# A nanobody against Halanaerobium glutaredoxin

The starting design is a 121-residue nanobody (VHH) modelled against glutaredoxin from Halanaerobium, which it meets with all three CDR loops and part of its framework. Nothing here is measured: structures and binding outcomes alike are computational predictions.

Target sequence (possibly one domain of the protein): MSLIGKIKNMINQKKIIYSSEVCSDCQLAEKFFKNNKIDIEIKHIENQENRKELKKRHGKVLVPTIILGNDKFIGFEQNKDMIKKKLNL

Starting nanobody: QVQLVETGGGSVQAGDSLTLSCAASERLSSSSDVGWYRQVPGKEREPVAALFASFGTTNYADSVEGRFTISRDNAKNTMYLRMSSLKPEDTAVYYCAAVNVTRDGELRFYWGQGTQVTVSS

Numbering is sequential along each chain and follows no antibody scheme. Binder Asp33, Phe52, Ser54 and Phe55 gather around target Ser24. In CDR3, binder Leu107 and Phe109 form backbone hydrogen bonds with target Val63 and Val61 respectively, while binder Glu106 and Arg108 lie by target Lys60. Framework residues Tyr37, Pro47 and Trp111 together reach target Glu21, Val22, Glu46 and Arg51.

Each trial is built on, and compared with, the best design so far, called the parent.

## Trial 1: V99F

With V99F, the modelled interface deteriorates sharply. Binder Val99, in CDR3, rests against target Cys23 and Val63, whereas the phenylalanine variant has no reliable placement on the target. The space probably suits a small hydrophobic group and cannot take a ring.

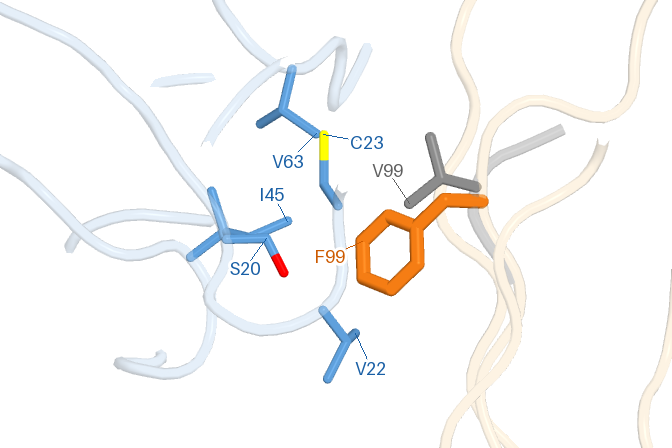
V99F near target Val22, Cys23 and Val63, with the old side chain in gray, the new one in orange and target residues in blue. Throughout, dashed lines are the polar contacts of just the one model drawn; the text goes by what most predictions agree on, which may be fewer bonds.

## Trial 2: R108L

R108L is superior by the score and becomes the parent. Binder Arg108 touches target Lys60 and Leu62, bringing its positive charge close to that of the lysine. Leucine keeps both contacts and adds target Val61. Elsewhere, binder Ala50, Val99 and Phe109 gain contact with target Val22, while binder Asp33 loses target Cys23. The likely benefit is relief of charge repulsion with nonpolar packing preserved.

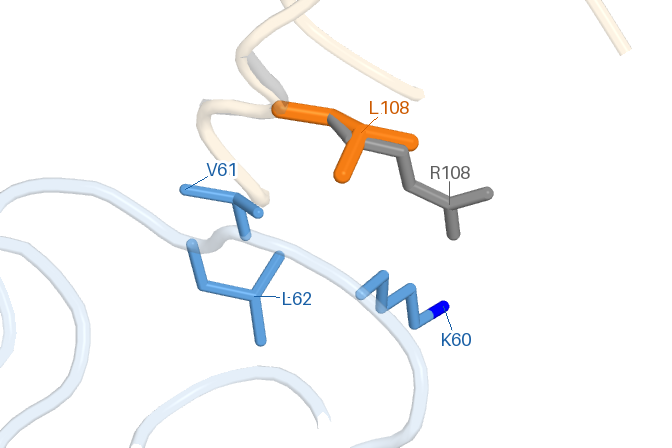
R108L beside target Lys60, Val61 and Leu62.

## Trial 3: D33V

D33V is far inferior by the score. In CDR1, binder Asp33 hydrogen-bonds to both the backbone and the side chain of target Ser24. A valine side chain can make neither bond, which may be why the variant cannot be positioned with confidence.

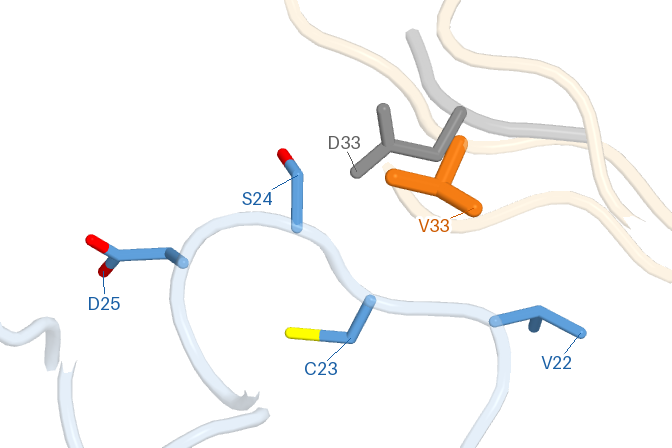
D33V, laid onto the parent's pose, near target Cys23, Ser24 and Asp25.

## Trial 4: D33I

The modelled interface deteriorates greatly with D33I. Isoleucine offers more nonpolar surface than valine, yet no dependable complex emerges. Hydrophobic bulk appears to be no substitute for the hydrogen bonds between binder Asp33 and target Ser24.

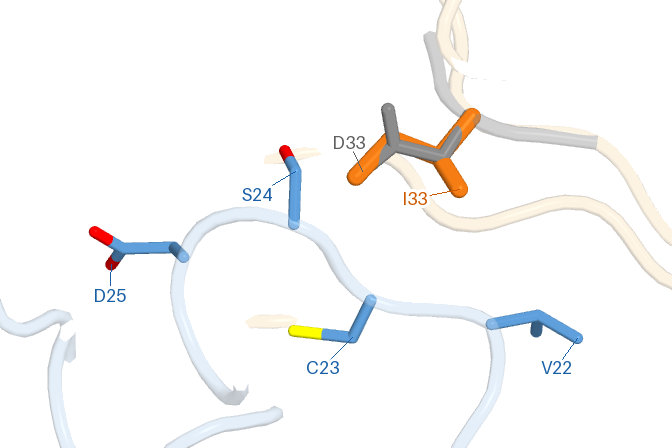
D33I, overlaid on the parent's pose, beside target Val22 to Asp25.

## Trial 5: G35Y

G35Y gives a design much inferior by the score. Binder Gly35, in CDR1, only grazes target Val22, and with tyrosine there the binding arrangement becomes uncertain. Glycine has no side chain, so its light contact need not mean spare room, and a large ring probably crowds the target loop.

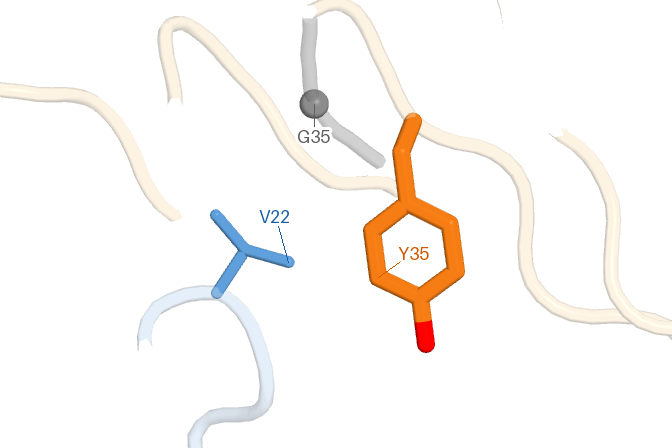
G35Y next to target Val22.

## Trial 6: V99T/G105Y/L107Y/F109S

Under V99T/G105Y/L107Y/F109S, the modelled interface deteriorates severely. In the parent, binder Val99 meets target Val22, Cys23 and Val63, and binder Phe109 lies against target Ser20, Val22, Ile45 and Val61. Binder Gly105 skims target Gln78, while binder Leu107 touches target Asp25 and bonds to the backbone of target Val63.

The variant has no trustworthy pose. Placing polar groups at two largely hydrophobic contacts is a plausible cause, but the effects of the four changes cannot be separated.

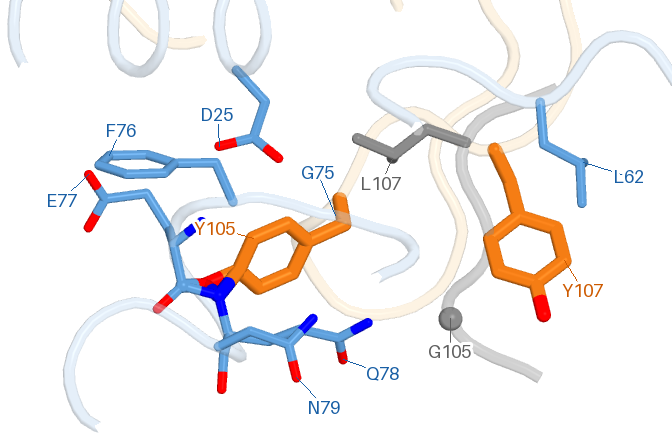
L107Y and G105Y with target Asp25, Leu62 and Gly75 to Asn79.

## Trial 7: D33Q

By the score, D33Q is far inferior to the parent. The bonds from binder Asp33 to target Ser24 give way to an ill-defined complex. Glutamine can form hydrogen bonds but is longer and uncharged, which suggests that polarity alone is not enough here.

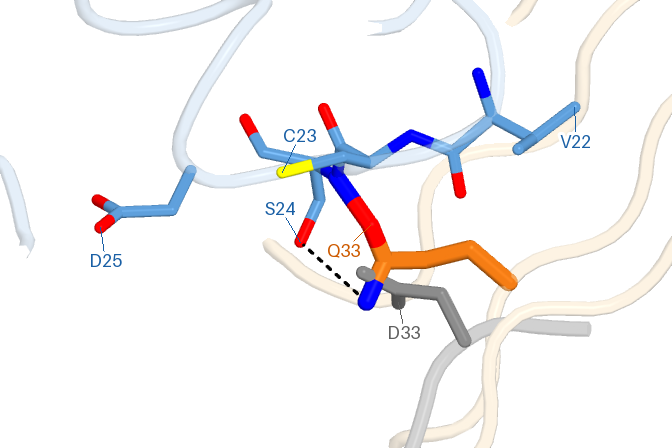
D33Q near target Cys23, Ser24 and Asp25.

## Trial 8: L108F

L108F makes the modelled interface deteriorate. Like leucine, binder Phe108 touches target Lys60 and Leu62, but it misses target Val61, and the neighbouring binder Phe109 loses target Val22. The rigid ring may fit this stretch less well than a smaller aliphatic side chain.

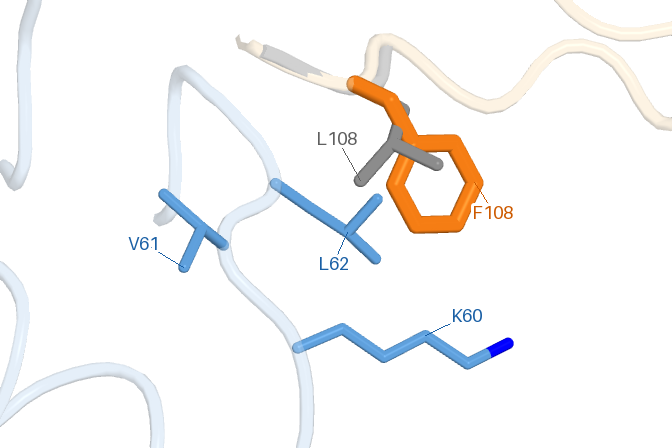
L108F against target Lys60, Val61 and Leu62.

## Trial 9: D33H/F52S/A97F/V99K

D33H/F52S/A97F/V99K is greatly inferior by the score. In the parent, binder Asp33 bonds to target Ser24, and binder Phe52 covers target Val22 to Ser24 and Gln27. Binder Ala97 just reaches target Val22, and binder Val99 meets target Val22, Cys23 and Val63.

No convincing placement is found for the variant. Losing the aspartate, removing a ring, adding bulk or putting a charge among nonpolar residues could each contribute.

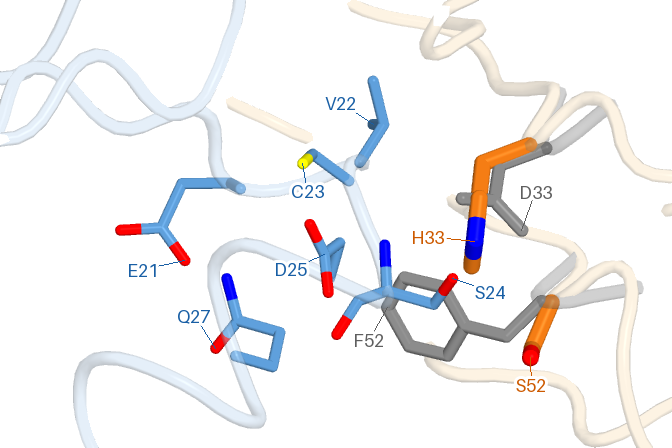
D33H and F52S, laid onto the parent's pose, with target Glu21 to Asp25 and Gln27.

## Trial 10: L107P

With L107P the modelled interface improves, and the change joins R108L in the parent. Binder Leu107 lies against the charged target Asp25. Proline gives up that contact and settles against target Val63 and Ile74, probably better partners for a nonpolar side chain.

The backbone hydrogen bond to target Val63 survives, as is possible because proline lacks an amide hydrogen but still accepts a bond through its carbonyl. Its ring may also steady CDR3.

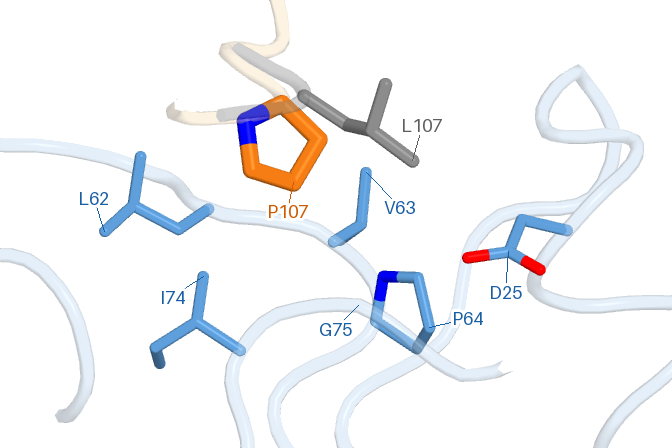
L107P among target Asp25, Val63 and Ile74.

## Trial 11: P107Y

P107Y is inferior by the score. Binder Tyr107 keeps the backbone bond to target Val63, but trades the packing against target Val63 and Ile74 for contact with target Asp25, as seen with leucine. This supports the idea that proline's advantage lies in where its compact ring sits.

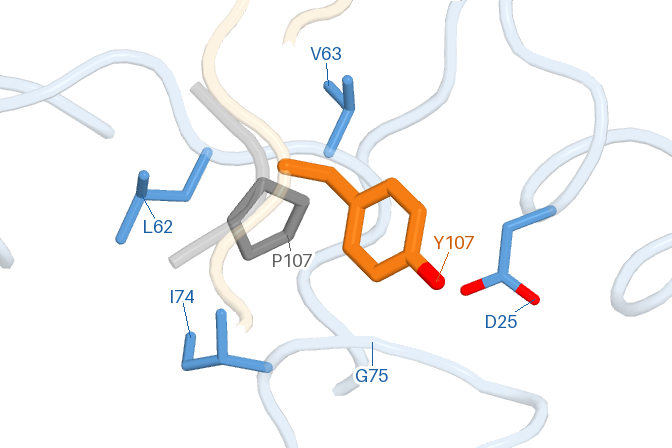
P107Y with target Asp25, Val63 and Ile74.

## Trial 12: D33S

The modelled interface deteriorates with D33S. In this parent, binder Asp33 touches target Cys23 and Ser24. Serine keeps the cysteine contact and the hydrogen bonds to target Ser24 but no longer packs against that residue, while binder Phe52 gains target Gln27. A small hydroxyl seems able to hold the pose, though perhaps less well than a carboxylate.

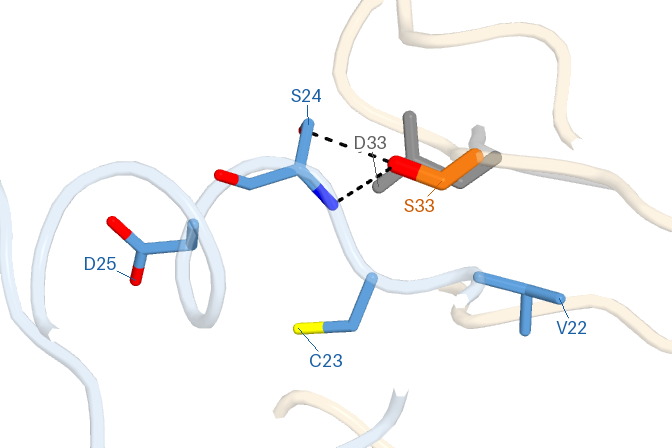
D33S beside target Cys23 and Ser24.

## Trial 13: D33W/S54D/V99F/F109Y

D33W/S54D/V99F/F109Y causes a large deterioration in the modelled interface. In the parent, binder Asp33 bonds to target Ser24, which binder Ser54 only brushes. Binder Val99 meets target Cys23 and Val63, and binder Phe109 meets target Ser20, Ile45 and Val61.

The variant's position on the target is unresolved. V99F alone has that effect in trial 1 and might suffice here, so little can be concluded about the other changes individually.

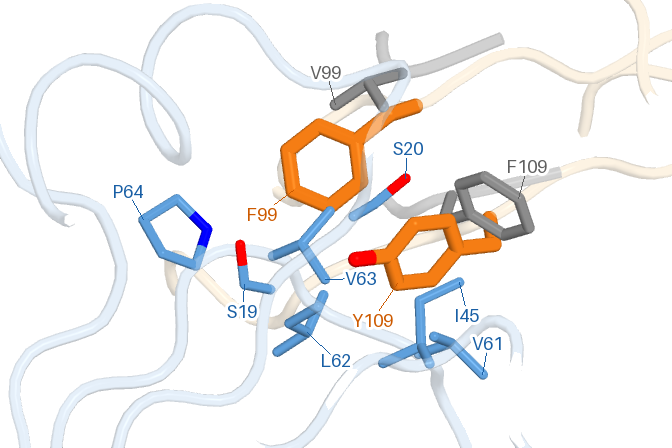
F109Y and V99F, overlaid on the parent's pose, with target Ser20, Ile45, Val61 and Val63.

## Trial 14: F52Y/S54L/V101G/T102S

F52Y/S54L/V101G/T102S is superior by the score, and all four changes pass into the parent. Binder Tyr52 keeps the ring contacts with target Val22 to Ser24, reaches target Gln27 and adds a hydrogen bond to the backbone of target Glu21, presumably through its hydroxyl. Binder Leu54 rests on target Ser24 and Asp25, where serine hardly makes contact. Binder Phe55 also gains target Gln27, and binder Pro107 gains target Leu62.

Binder positions 101 and 102 have no lasting target contact before or after. The CDR2 changes therefore offer the readier explanation, although none is tested alone.

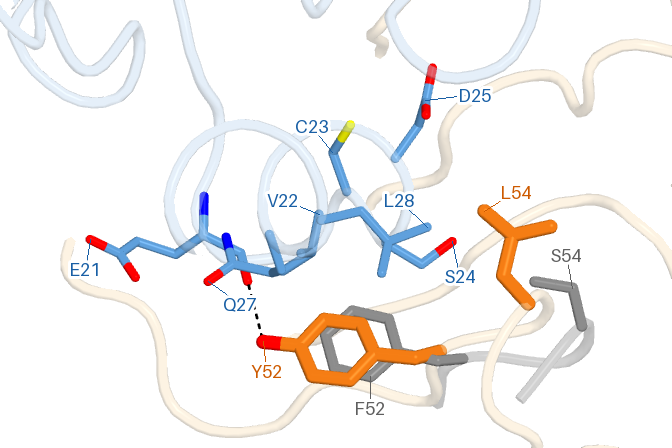
F52Y and S54L with target Glu21 to Asp25 and Gln27.

## Trial 15: D33E

D33E leaves the design inferior by the score. Glutamate preserves the charge and the hydrogen bonds to target Ser24 but loses target Cys23. Binder Tyr52 loses target Cys23 and Gln27, and binder Leu54 loses target Ser24, although binder Val99 gains target Val22. The extra methylene probably disturbs the fit of the adjacent CDR2.

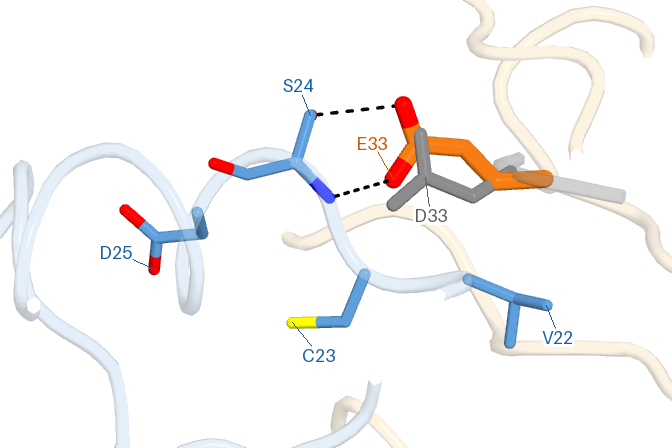
D33E near target Val22, Cys23 and Ser24.

## Trial 16: G35A/Y52F/E106K/L108I

With G35A/Y52F/E106K/L108I, the modelled interface deteriorates. Binder Ala35 gains packing against target Val22, and binder Ile108 touches target Lys60 and Leu62, where this parent's leucine touches only the latter. However, binder Phe52 loses target Gln27 and the bond to target Glu21. Binder Lys106 makes no stable contact, giving up glutamate's salt bridge to target Lys60 and its packing against target Leu62. Contacts also shift at binder positions 54, 99, 107 and 109.

The lost polar interactions plausibly outweigh the added packing, but no single change can be blamed.

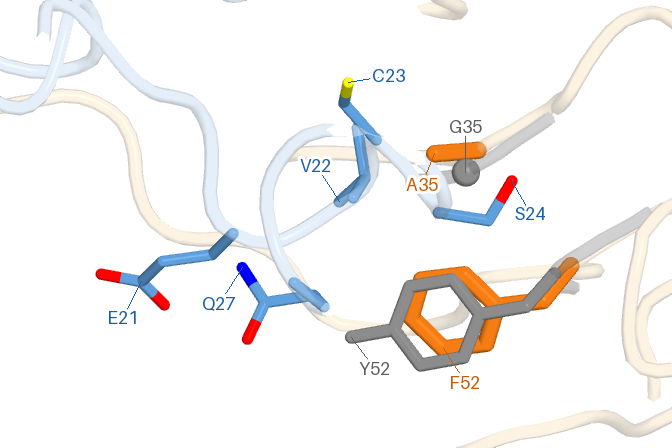
Y52F and G35A with target Glu21, Val22 and Gln27.

## Trial 17: L108F

On the current parent, L108F is again inferior by the score. The ring keeps target Leu62 and adds target Lys60, while binder Phe109 exchanges its packing against target Val61 for target Val63. As in trial 8, a ring at position 108 appears to unsettle its neighbour.

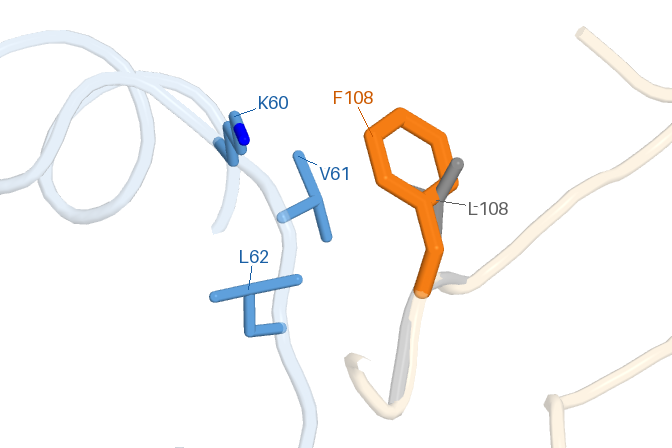
L108F alongside target Lys60, Val61 and Leu62.

## The resulting design: F52Y/S54L/V101G/T102S/L107P/R108L

The best design comes from trial 14. It is far superior to the start by the score, and its interface is predicted with confidence.

Final sequence: QVQLVETGGGSVQAGDSLTLSCAASERLSSSSDVGWYRQVPGKEREPVAALYALFGTTNYADSVEGRFTISRDNAKNTMYLRMSSLKPEDTAVYYCAAVNGSRDGEPLFYWGQGTQVTVSS

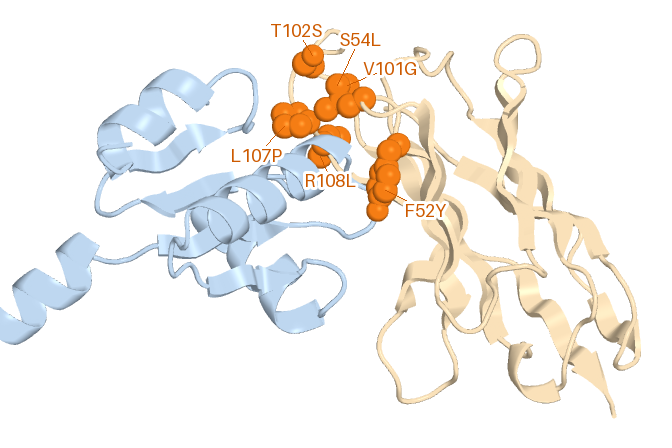
The whole final complex, with the target in pale blue, the binder in pale orange and side chains that differ from the start as orange spheres.

## What this target wants from a binder

Around target Glu21 to Asp25, the predictions favor closely fitted hydrogen bonds surrounded by packing. Aspartate is preferred at binder position 33, facing target Ser24, with serine and glutamate holding the pose at a cost. Binder Tyr52 and Leu54 are favored as part of a group of changes, supplying a hydrogen-bonding ring and an aliphatic contact.

Along target Lys60 to Val63, they favor a CDR3 that bonds through its backbone at positions 107 and 109, with proline at 107 reaching target Ile74 and leucine at 108. The best design also retains binder Val99 and Phe109 for hydrophobic packing and Glu106 for the salt bridge, though the latter two are changed only in combinations.

The predictions argue against valine, isoleucine or glutamine at binder position 33, aromatic rings at 35, 99, 107 and 108, and probably any positive charge facing target Lys60.